# Fitting a nanobody to a loop on a bacterial dehydratase

A valine in a loop near the target's N-terminus sat at the centre of this site, offering both a greasy side chain and a backbone open to hydrogen bonding. The target was 3-hydroxymyristoyl/3-hydroxydecanoyl-(acyl carrier protein) dehydratase from Erwiniaceae, possibly just one domain of it, and the binder was a 112-residue nanobody. All structures and outcomes here came from computation, not experiment.

Target sequence: MPGLSEELSHFVVSPPQLICHEGEPDNMRCCFIFTADFSGFHGHFPGNPVLPGIVQIMLARYTAAAGKRARLIGVRRCKFLHSIKPGDTVSVDVKPGRHTGEYQAAIACNHIPCTRIVFELEHTGAWQ

Starting nanobody: EVQLVESGGGLVQAGGSLRLSCVASGITIRNEMLAWYRQPPGNERDWVATIIGDKTVYADSVKGRFTVSRDNAKNTLYLQMNSLEPEDTATYYCWDNRRKIWGQGTLVTVSS

Predicted starting complex, target first:
Amino acid sequence: MPGLSEELSHFVVSPPQLICHEGEPDNMRCCFIFTADFSGFHGHFPGNPVLPGIVQIMLARYTAAAGKRARLIGVRRCKFLHSIKPGDTVSVDVKPGRHTGEYQAAIACNHIPCTRIVFELEHTGAWQ
Amino acid sequence: EVQLVESGGGLVQAGGSLRLSCVASGITIRNEMLAWYRQPPGNERDWVATIIGDKTVYADSVKGRFTVSRDNAKNTLYLQMNSLEPEDTATYYCWDNRRKIWGQGTLVTVSS
Repeated sequence: MPGLSEELSHFVVSPPQLICHEGEPDNMRCCFIFTADFSGFHGHFPGNPVLPGIVQIMLARYTAAAGKRARLIGVRRCKFLHSIKPGDTVSVDVKPGRHTGEYQAAIACNHIPCTRIVFELEHTGAWQ
Repeated sequence: EVQLVESGGGLVQAGGSLRLSCVASGITIRNEMLAWYRQPPGNERDWVATIIGDKTVYADSVKGRFTVSRDNAKNTLYLQMNSLEPEDTATYYCWDNRRKIWGQGTLVTVSS
């Protein structure tokens, strides 16, 4: 078990939930709240803790894997729009991309869009 | 040793209300991440709600009807359930996320 993946699970407030929308692809939603003791804030940045971009990619992977293991193949696009701080309510919504194994993540903090990620996981099968 | 003990389950008619309690021992619940789960008969355990500090998060199926709260003086977590429906029938469990500890559960039956 990766140590950072295990630590991330301590900050999950809503486990991966399959959300079904009429006429839309299903999406997987997971919510996190990182308290200041999360190791990912160490040194990033003194006096102004901000959730690192690599951790945000790991949240997207965690959510898409729906509580299972899934290897990240690559990140095709990542756009950081707004910083995420300790105590923010972080909502991660992931939907399937254009190709098998591709996913699109939208991360919001306190309902403000924060990050968009297009990434690829090793083939994991359908959410069900 | 950390223990979570749920109580307050019972039989209630649809549209009714019920308050569940989870008394914690071996920890102080003030700053802990605690959650309610429920297991409908013959089904897997489903997440209901989480509380951490002053923040609460709810599953869509219960939002607006259920409220999580805590009483730090009594070291007790509550789940207030209003506008109950038959689909709310389940054994309800208290969960300590950090320690991965379940309570024993309390059965809620909602009759039509």

Numbering runs sequentially along each chain and follows no antibody scheme. In the starting model, the nanobody's T50 and V57, both in CDR2, lay against that valine, target V13, while framework W47 covered target S14, P15 and Q17. Each mutant was built on the best design so far.

## The V13 loop and the helix before it

Where M33Y, N97H and K100S were made together, predicted affinity fell sharply. In CDR1, M33 had rested on target F11, V12 and V13. In CDR3, N97 had hydrogen-bonded to the backbone of target S9 and H10, which K100 only grazed. The mutant had no reliable pose, so crowding by the new rings was only a possible explanation. It was dropped.

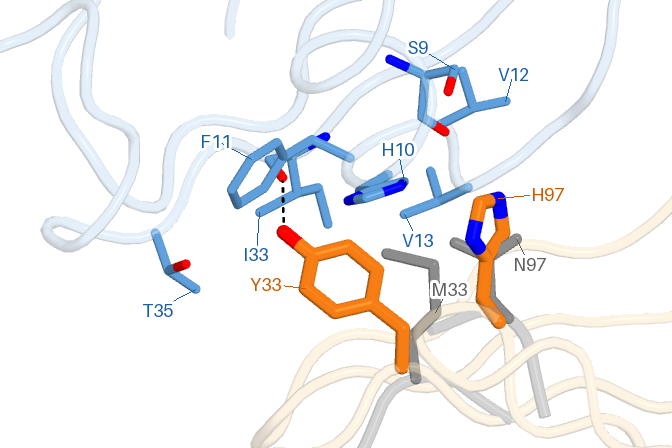
M33Y and N97H near target S9 to V13, with old side chains gray, new ones orange and target residues blue. Only one of the repeated predictions is pictured each time, with dashes for its possible hydrogen bonds; the discussion ignores those that don't recur across predictions.

Relative to the starting design, M33S, T50E and K100H made the modelled interaction much weaker. The nanobody's T50 had both touched target V13 and hydrogen-bonded to its backbone. Glutamate probably brought an unpaired charge into that snug spot, though the shorter serine and the histidine could also have contributed. No dependable complex emerged, and none of the swaps was kept.

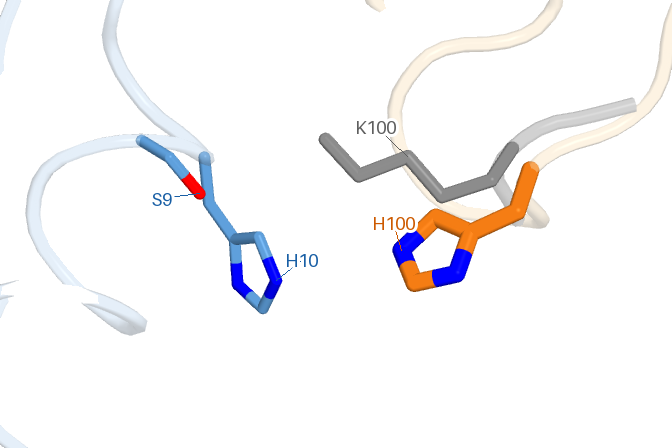
K100H beside target S9 and H10, laid onto the earlier design's pose.

According to the structural model, I52L with N97G greatly decreased binding. I52, in CDR2, had only brushed target V13, I33 and T35, and leucine kept its chemistry while changing its shape. Glycine removed the amide facing the target helix and may have loosened CDR3. The placement became uncertain, and the starting design stayed.

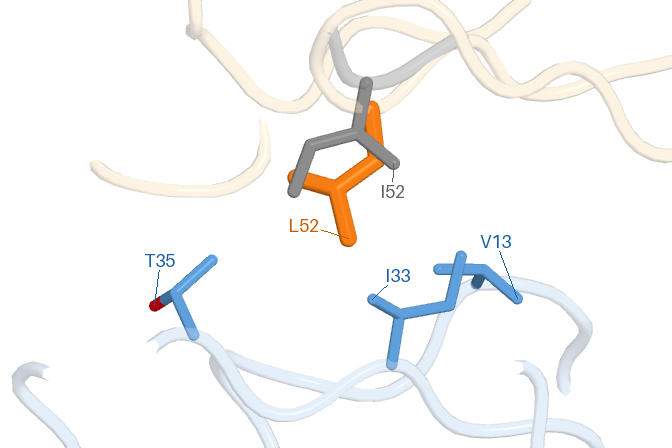
I52L beside target V13, I33 and T35, laid onto the earlier pose.

## CDR2 between V13, I33 and T35

With E32G and I52F in place, predicted affinity climbed. The nanobody's F52 settled against target I33 and T35, suggesting that the ring filled space the isoleucine had hardly reached. Position 32, in CDR1, had no lasting target contact before or after, although glycine could have helped by reshaping the loop. M33 lost its contact with target V12. Both swaps were carried forward.

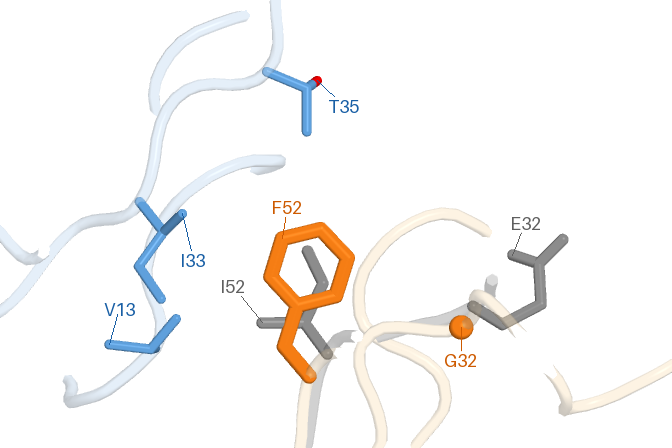
I52F and E32G with target V13, I33 and T35.

Compared with this new best design, T50R and F52I made the computed interaction far weaker, with no trustworthy pose. The pair removed both the ring on target I33 and T35 and the threonine bonded to target V13. Arginine was plausibly too long and too charged for the threonine's place. Neither swap was retained.

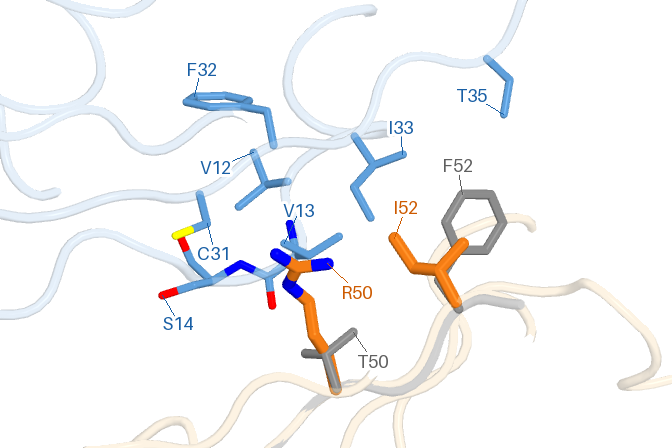
T50R and F52I around target V13, I33 and T35, overlaid on the earlier pose.

The model indicated that T50Q with N97S cut binding severely. By now the nanobody's N97 bonded to the backbone of target V12 as well as S9 and H10. Both replacements were polar, but backbone hydrogen bonds demand precise geometry, and lengthening one side chain while shortening the other may have spoiled it. The complex was unresolved, and the mutant was discarded.

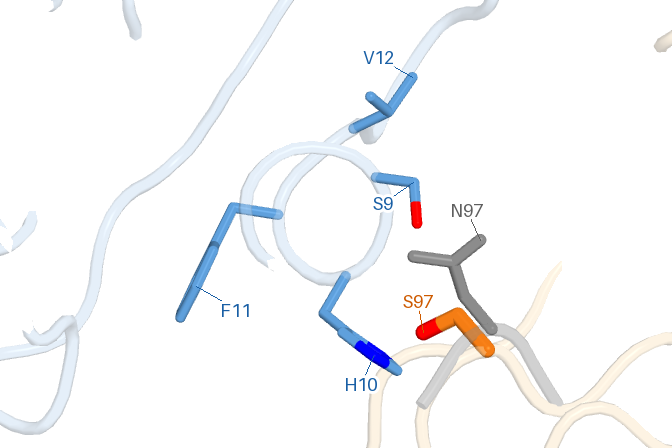
N97S beside target S9 to V12, placed on the earlier pose.

## The rim at G87 and D37, and the loop within it

Where K55R and K100S were made, expected affinity dropped steeply. K55, in CDR2, had lain along target I33 and hydrogen-bonded to the backbone of target G87, while K100 now bonded to target S9. Arginine kept the charge but has a broader tip, and serine probably fell short of S9. Without a reliable pose the effects could not be separated, and both lysines stayed.

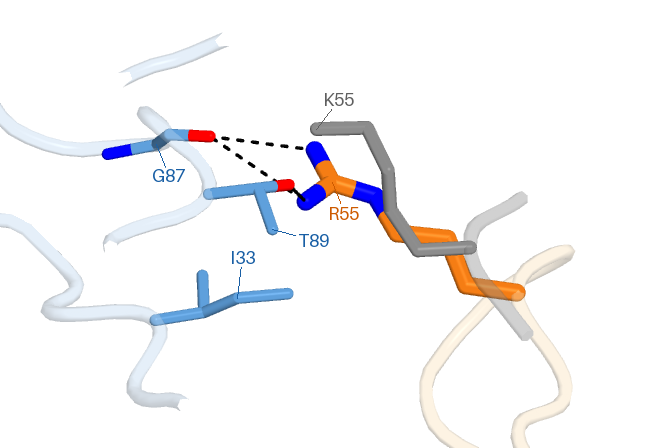
K55R with target I33, G87 and T89.

Relative to the best design so far, M33L and T50I made the predicted interaction much weaker. M33 had been touching target F11 and V13, and branched leucine may have fitted less well. Isoleucine kept threonine's branching but lacked a hydroxyl to offer the V13 backbone. This greasier pair found no convincing placement and was set aside.

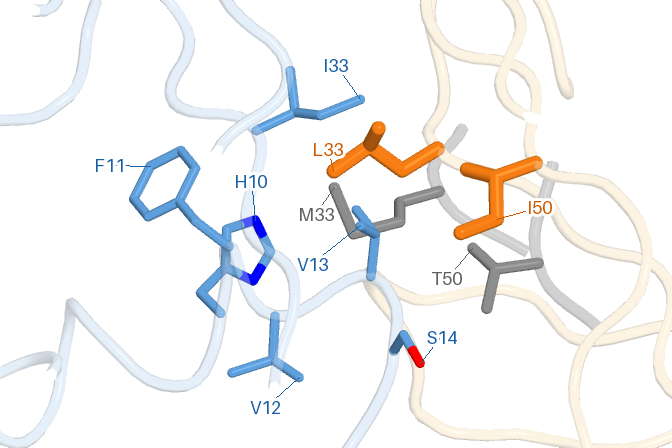
M33L and T50I with target H10 to S14 and I33.

According to the model, F52Y, K55L and R98M greatly decreased binding. Methionine could not keep the salt bridge from R98, in CDR3, to target D37, and leucine had no amine for target G87. Tyrosine added a hydroxyl near target I33 and T35. Lost polar anchors were a reasonable suspect, but the pose was too uncertain to tell, and nothing was carried over.

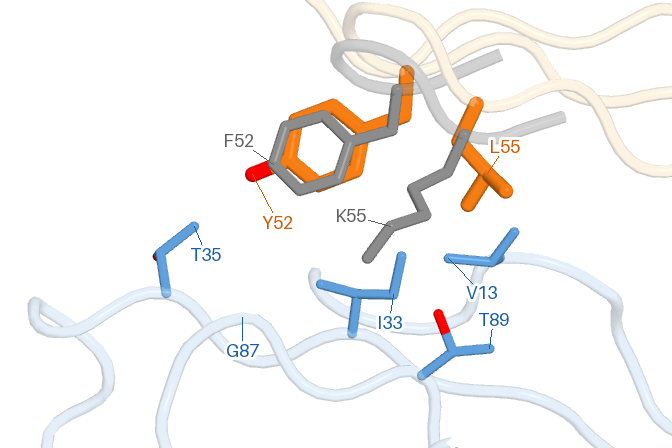
K55L and F52Y with target V13, I33, T35 and G87.

When K55R was paired with N97D, computed affinity plunged, and no dependable pose remained. Aspartate is about the size of asparagine but cannot donate hydrogen bonds, so it probably suited the backbone carbonyls around target S9, H10 and V12 poorly. Arginine again replaced the lysine at target I33 and G87 and may have shared the blame. The pair was rejected.

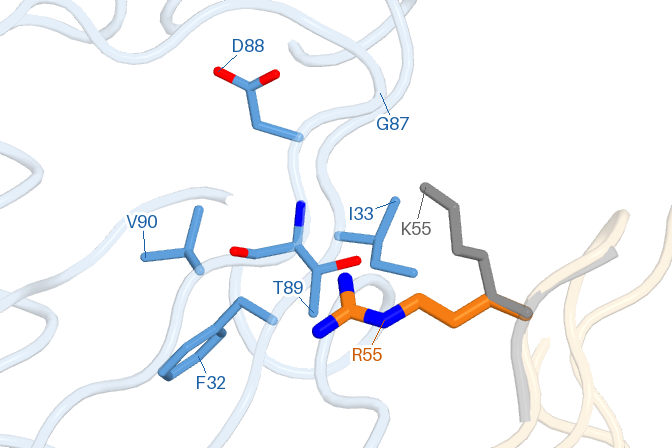
K55R near target I33 and G87 to V90, laid onto the earlier pose.

Against the best design so far, T50W and R98Y made the modelled interaction far weaker. Tryptophan was likely too bulky for the threonine's place on target V13, and tyrosine offered no positive charge to target D37. The nanobody could not be placed reliably, so T50 and R98 remained.

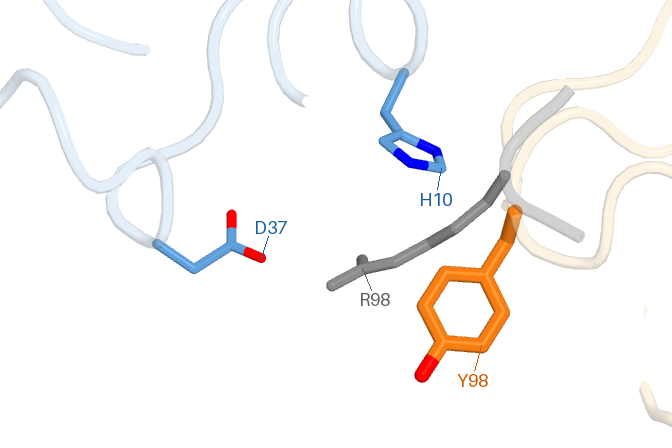
R98Y with target H10 and D37, overlaid on the earlier pose.

## The backbone around H10 and the edge at T35

In the structural model, M33N, F52I and G53E increased binding. Where M33 had leaned on target F11 and V13, N33 hydrogen-bonded to the backbone of target H10 and V12, suggesting that a short amide suited this stretch of main chain. E53, in CDR2, reached target T35, where glycine had made no lasting contact, and I52 kept the ring's contacts with target I33 and T35.

Meanwhile, the nanobody's W47 left target Q17, and K100 lost its bond to target S9. All three swaps were carried forward, and none could be credited alone.

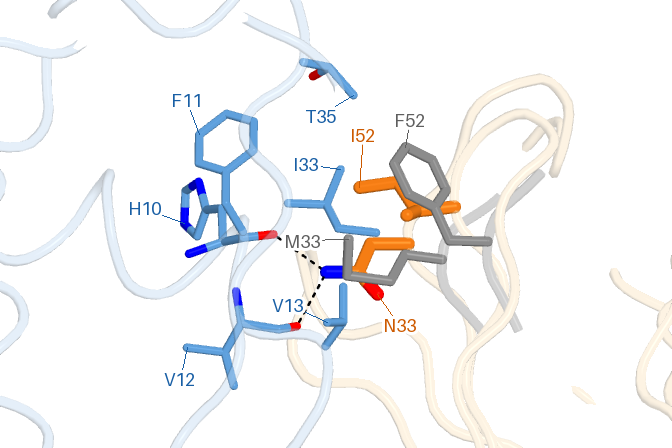
M33N and F52I with target H10 to V13, I33 and T35.

Where K55P and N97F were made, predicted affinity fell heavily. K55 had by then been resting against target I33 and G87, and proline both shortened that reach and may have distorted CDR2. Phenylalanine's ring could not reproduce N97's hydrogen bonds to target S9, H10 and V12. The mutant had no credible pose and was dropped.

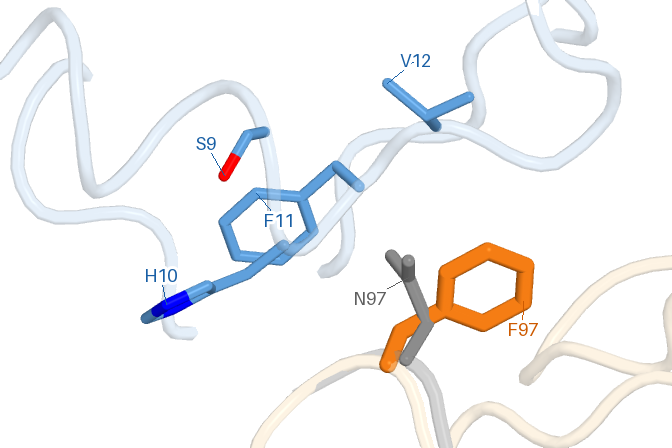
N97F beside target S9 to V12, placed on the earlier pose.

Relative to the best design so far, N33A and E53G made the computed interaction much weaker. A33 merely grazed target H10, losing the backbone bonds to H10 and V12, and G53 no longer reached target T35. New contacts from the nanobody's I52, N97 and K100 to target V13, H10 and S9, respectively, did not compensate. This suggested that N33, E53 or both mattered, and both were retained.

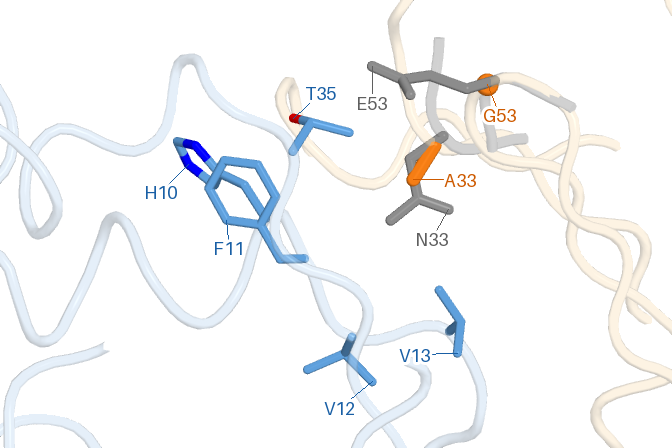
N33A and E53G with target H10 to V13 and T35.

According to the model, N31G with N97T increased binding. T97 lay against target H10, giving up asparagine's bonds to the backbone of target S9, H10 and V12. Position 31, in CDR1, had no lasting target contact either way. The contacts did not readily explain the gain. Perhaps a compact, branched residue sufficed once N33 held the neighbouring backbone, or glycine let CDR1 relax. Both swaps were kept.

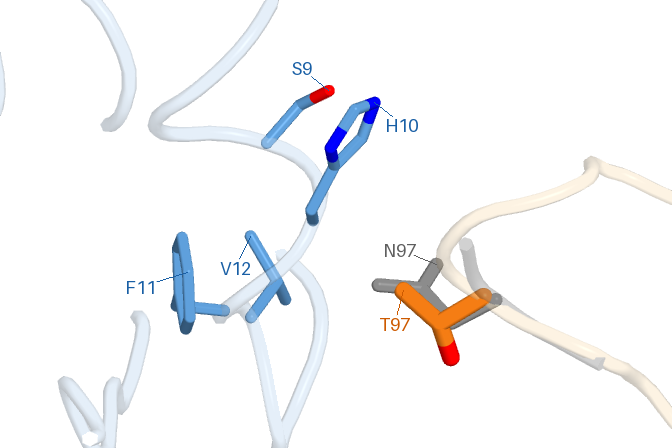
N97T with target S9 to V12.

With N33Q, E53G and T97N, expected affinity dropped sharply. Q33 still bonded to the backbone of target V12 but not H10, possibly because it was too long, and G53 lost target T35. N97 traded threonine's packing for backbone bonds to target S9 and H10. Elsewhere, I52 left target I33, and K55 switched from resting on target G87 to bonding with its backbone. The regained hydrogen bonds evidently did not offset the losses, and the mutant was discarded.

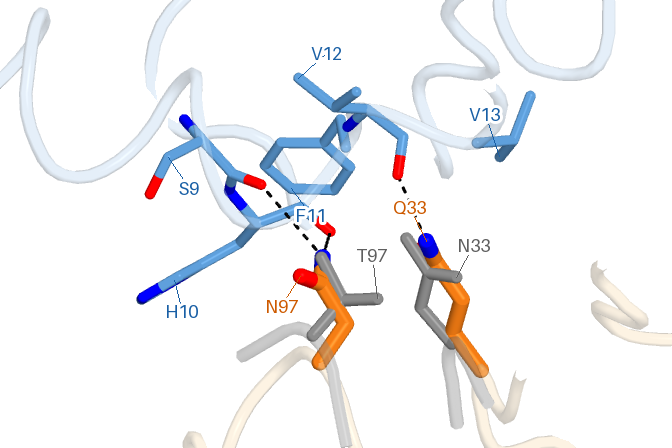
N33Q and T97N with target S9 to V13.

## The interface as a whole

The best design overall carried N31G, E32G, M33N, G53E and N97T, with position 52 back at isoleucine. It was predicted to bind far better than the start, through a confidently modelled interface.

Final nanobody: EVQLVESGGGLVQAGGSLRLSCVASGITIRGGNLAWYRQPPGNERDWVATIIEDKTVYADSVKGRFTVSRDNAKNTLYLQMNSLEPEDTATYYCWDTRRKIWGQGTLVTVSS

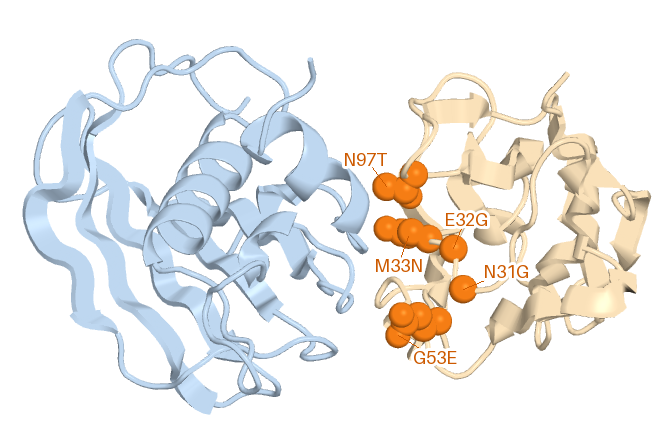
The final complex, with the target pale blue, the binder pale orange and side chains that differ from the start shown as orange spheres.

The predictions favoured a binder that gripped the target's main chain with short polar residues: N33 on target H10 and V12, and T50 on target V13. Around these they favoured hydrophobic cover, with V57 on target V13, framework Y37 on target P15, and W47 across target V13 to P15, where it also bonded to the V13 backbone.

At the edges, the preferred designs had isoleucine or phenylalanine at 52 against target I33 and T35, E53 on target T35, and K55 along target I33 and G87. In CDR3, compact T97 rested on target H10, as did R98, whose positive charge paired with target D37. The glycines at 31 and 32 accompanied gains without steady contacts of their own.

The predictions disfavoured every mutant that replaced T50, K55 or R98, those that put a ring, an acid, glycine or serine at 97, and those that resized N33 while removing E53. Because these swaps always came in combinations, they are best read as cautions, chiefly against bulk or charge beside the target's exposed backbone.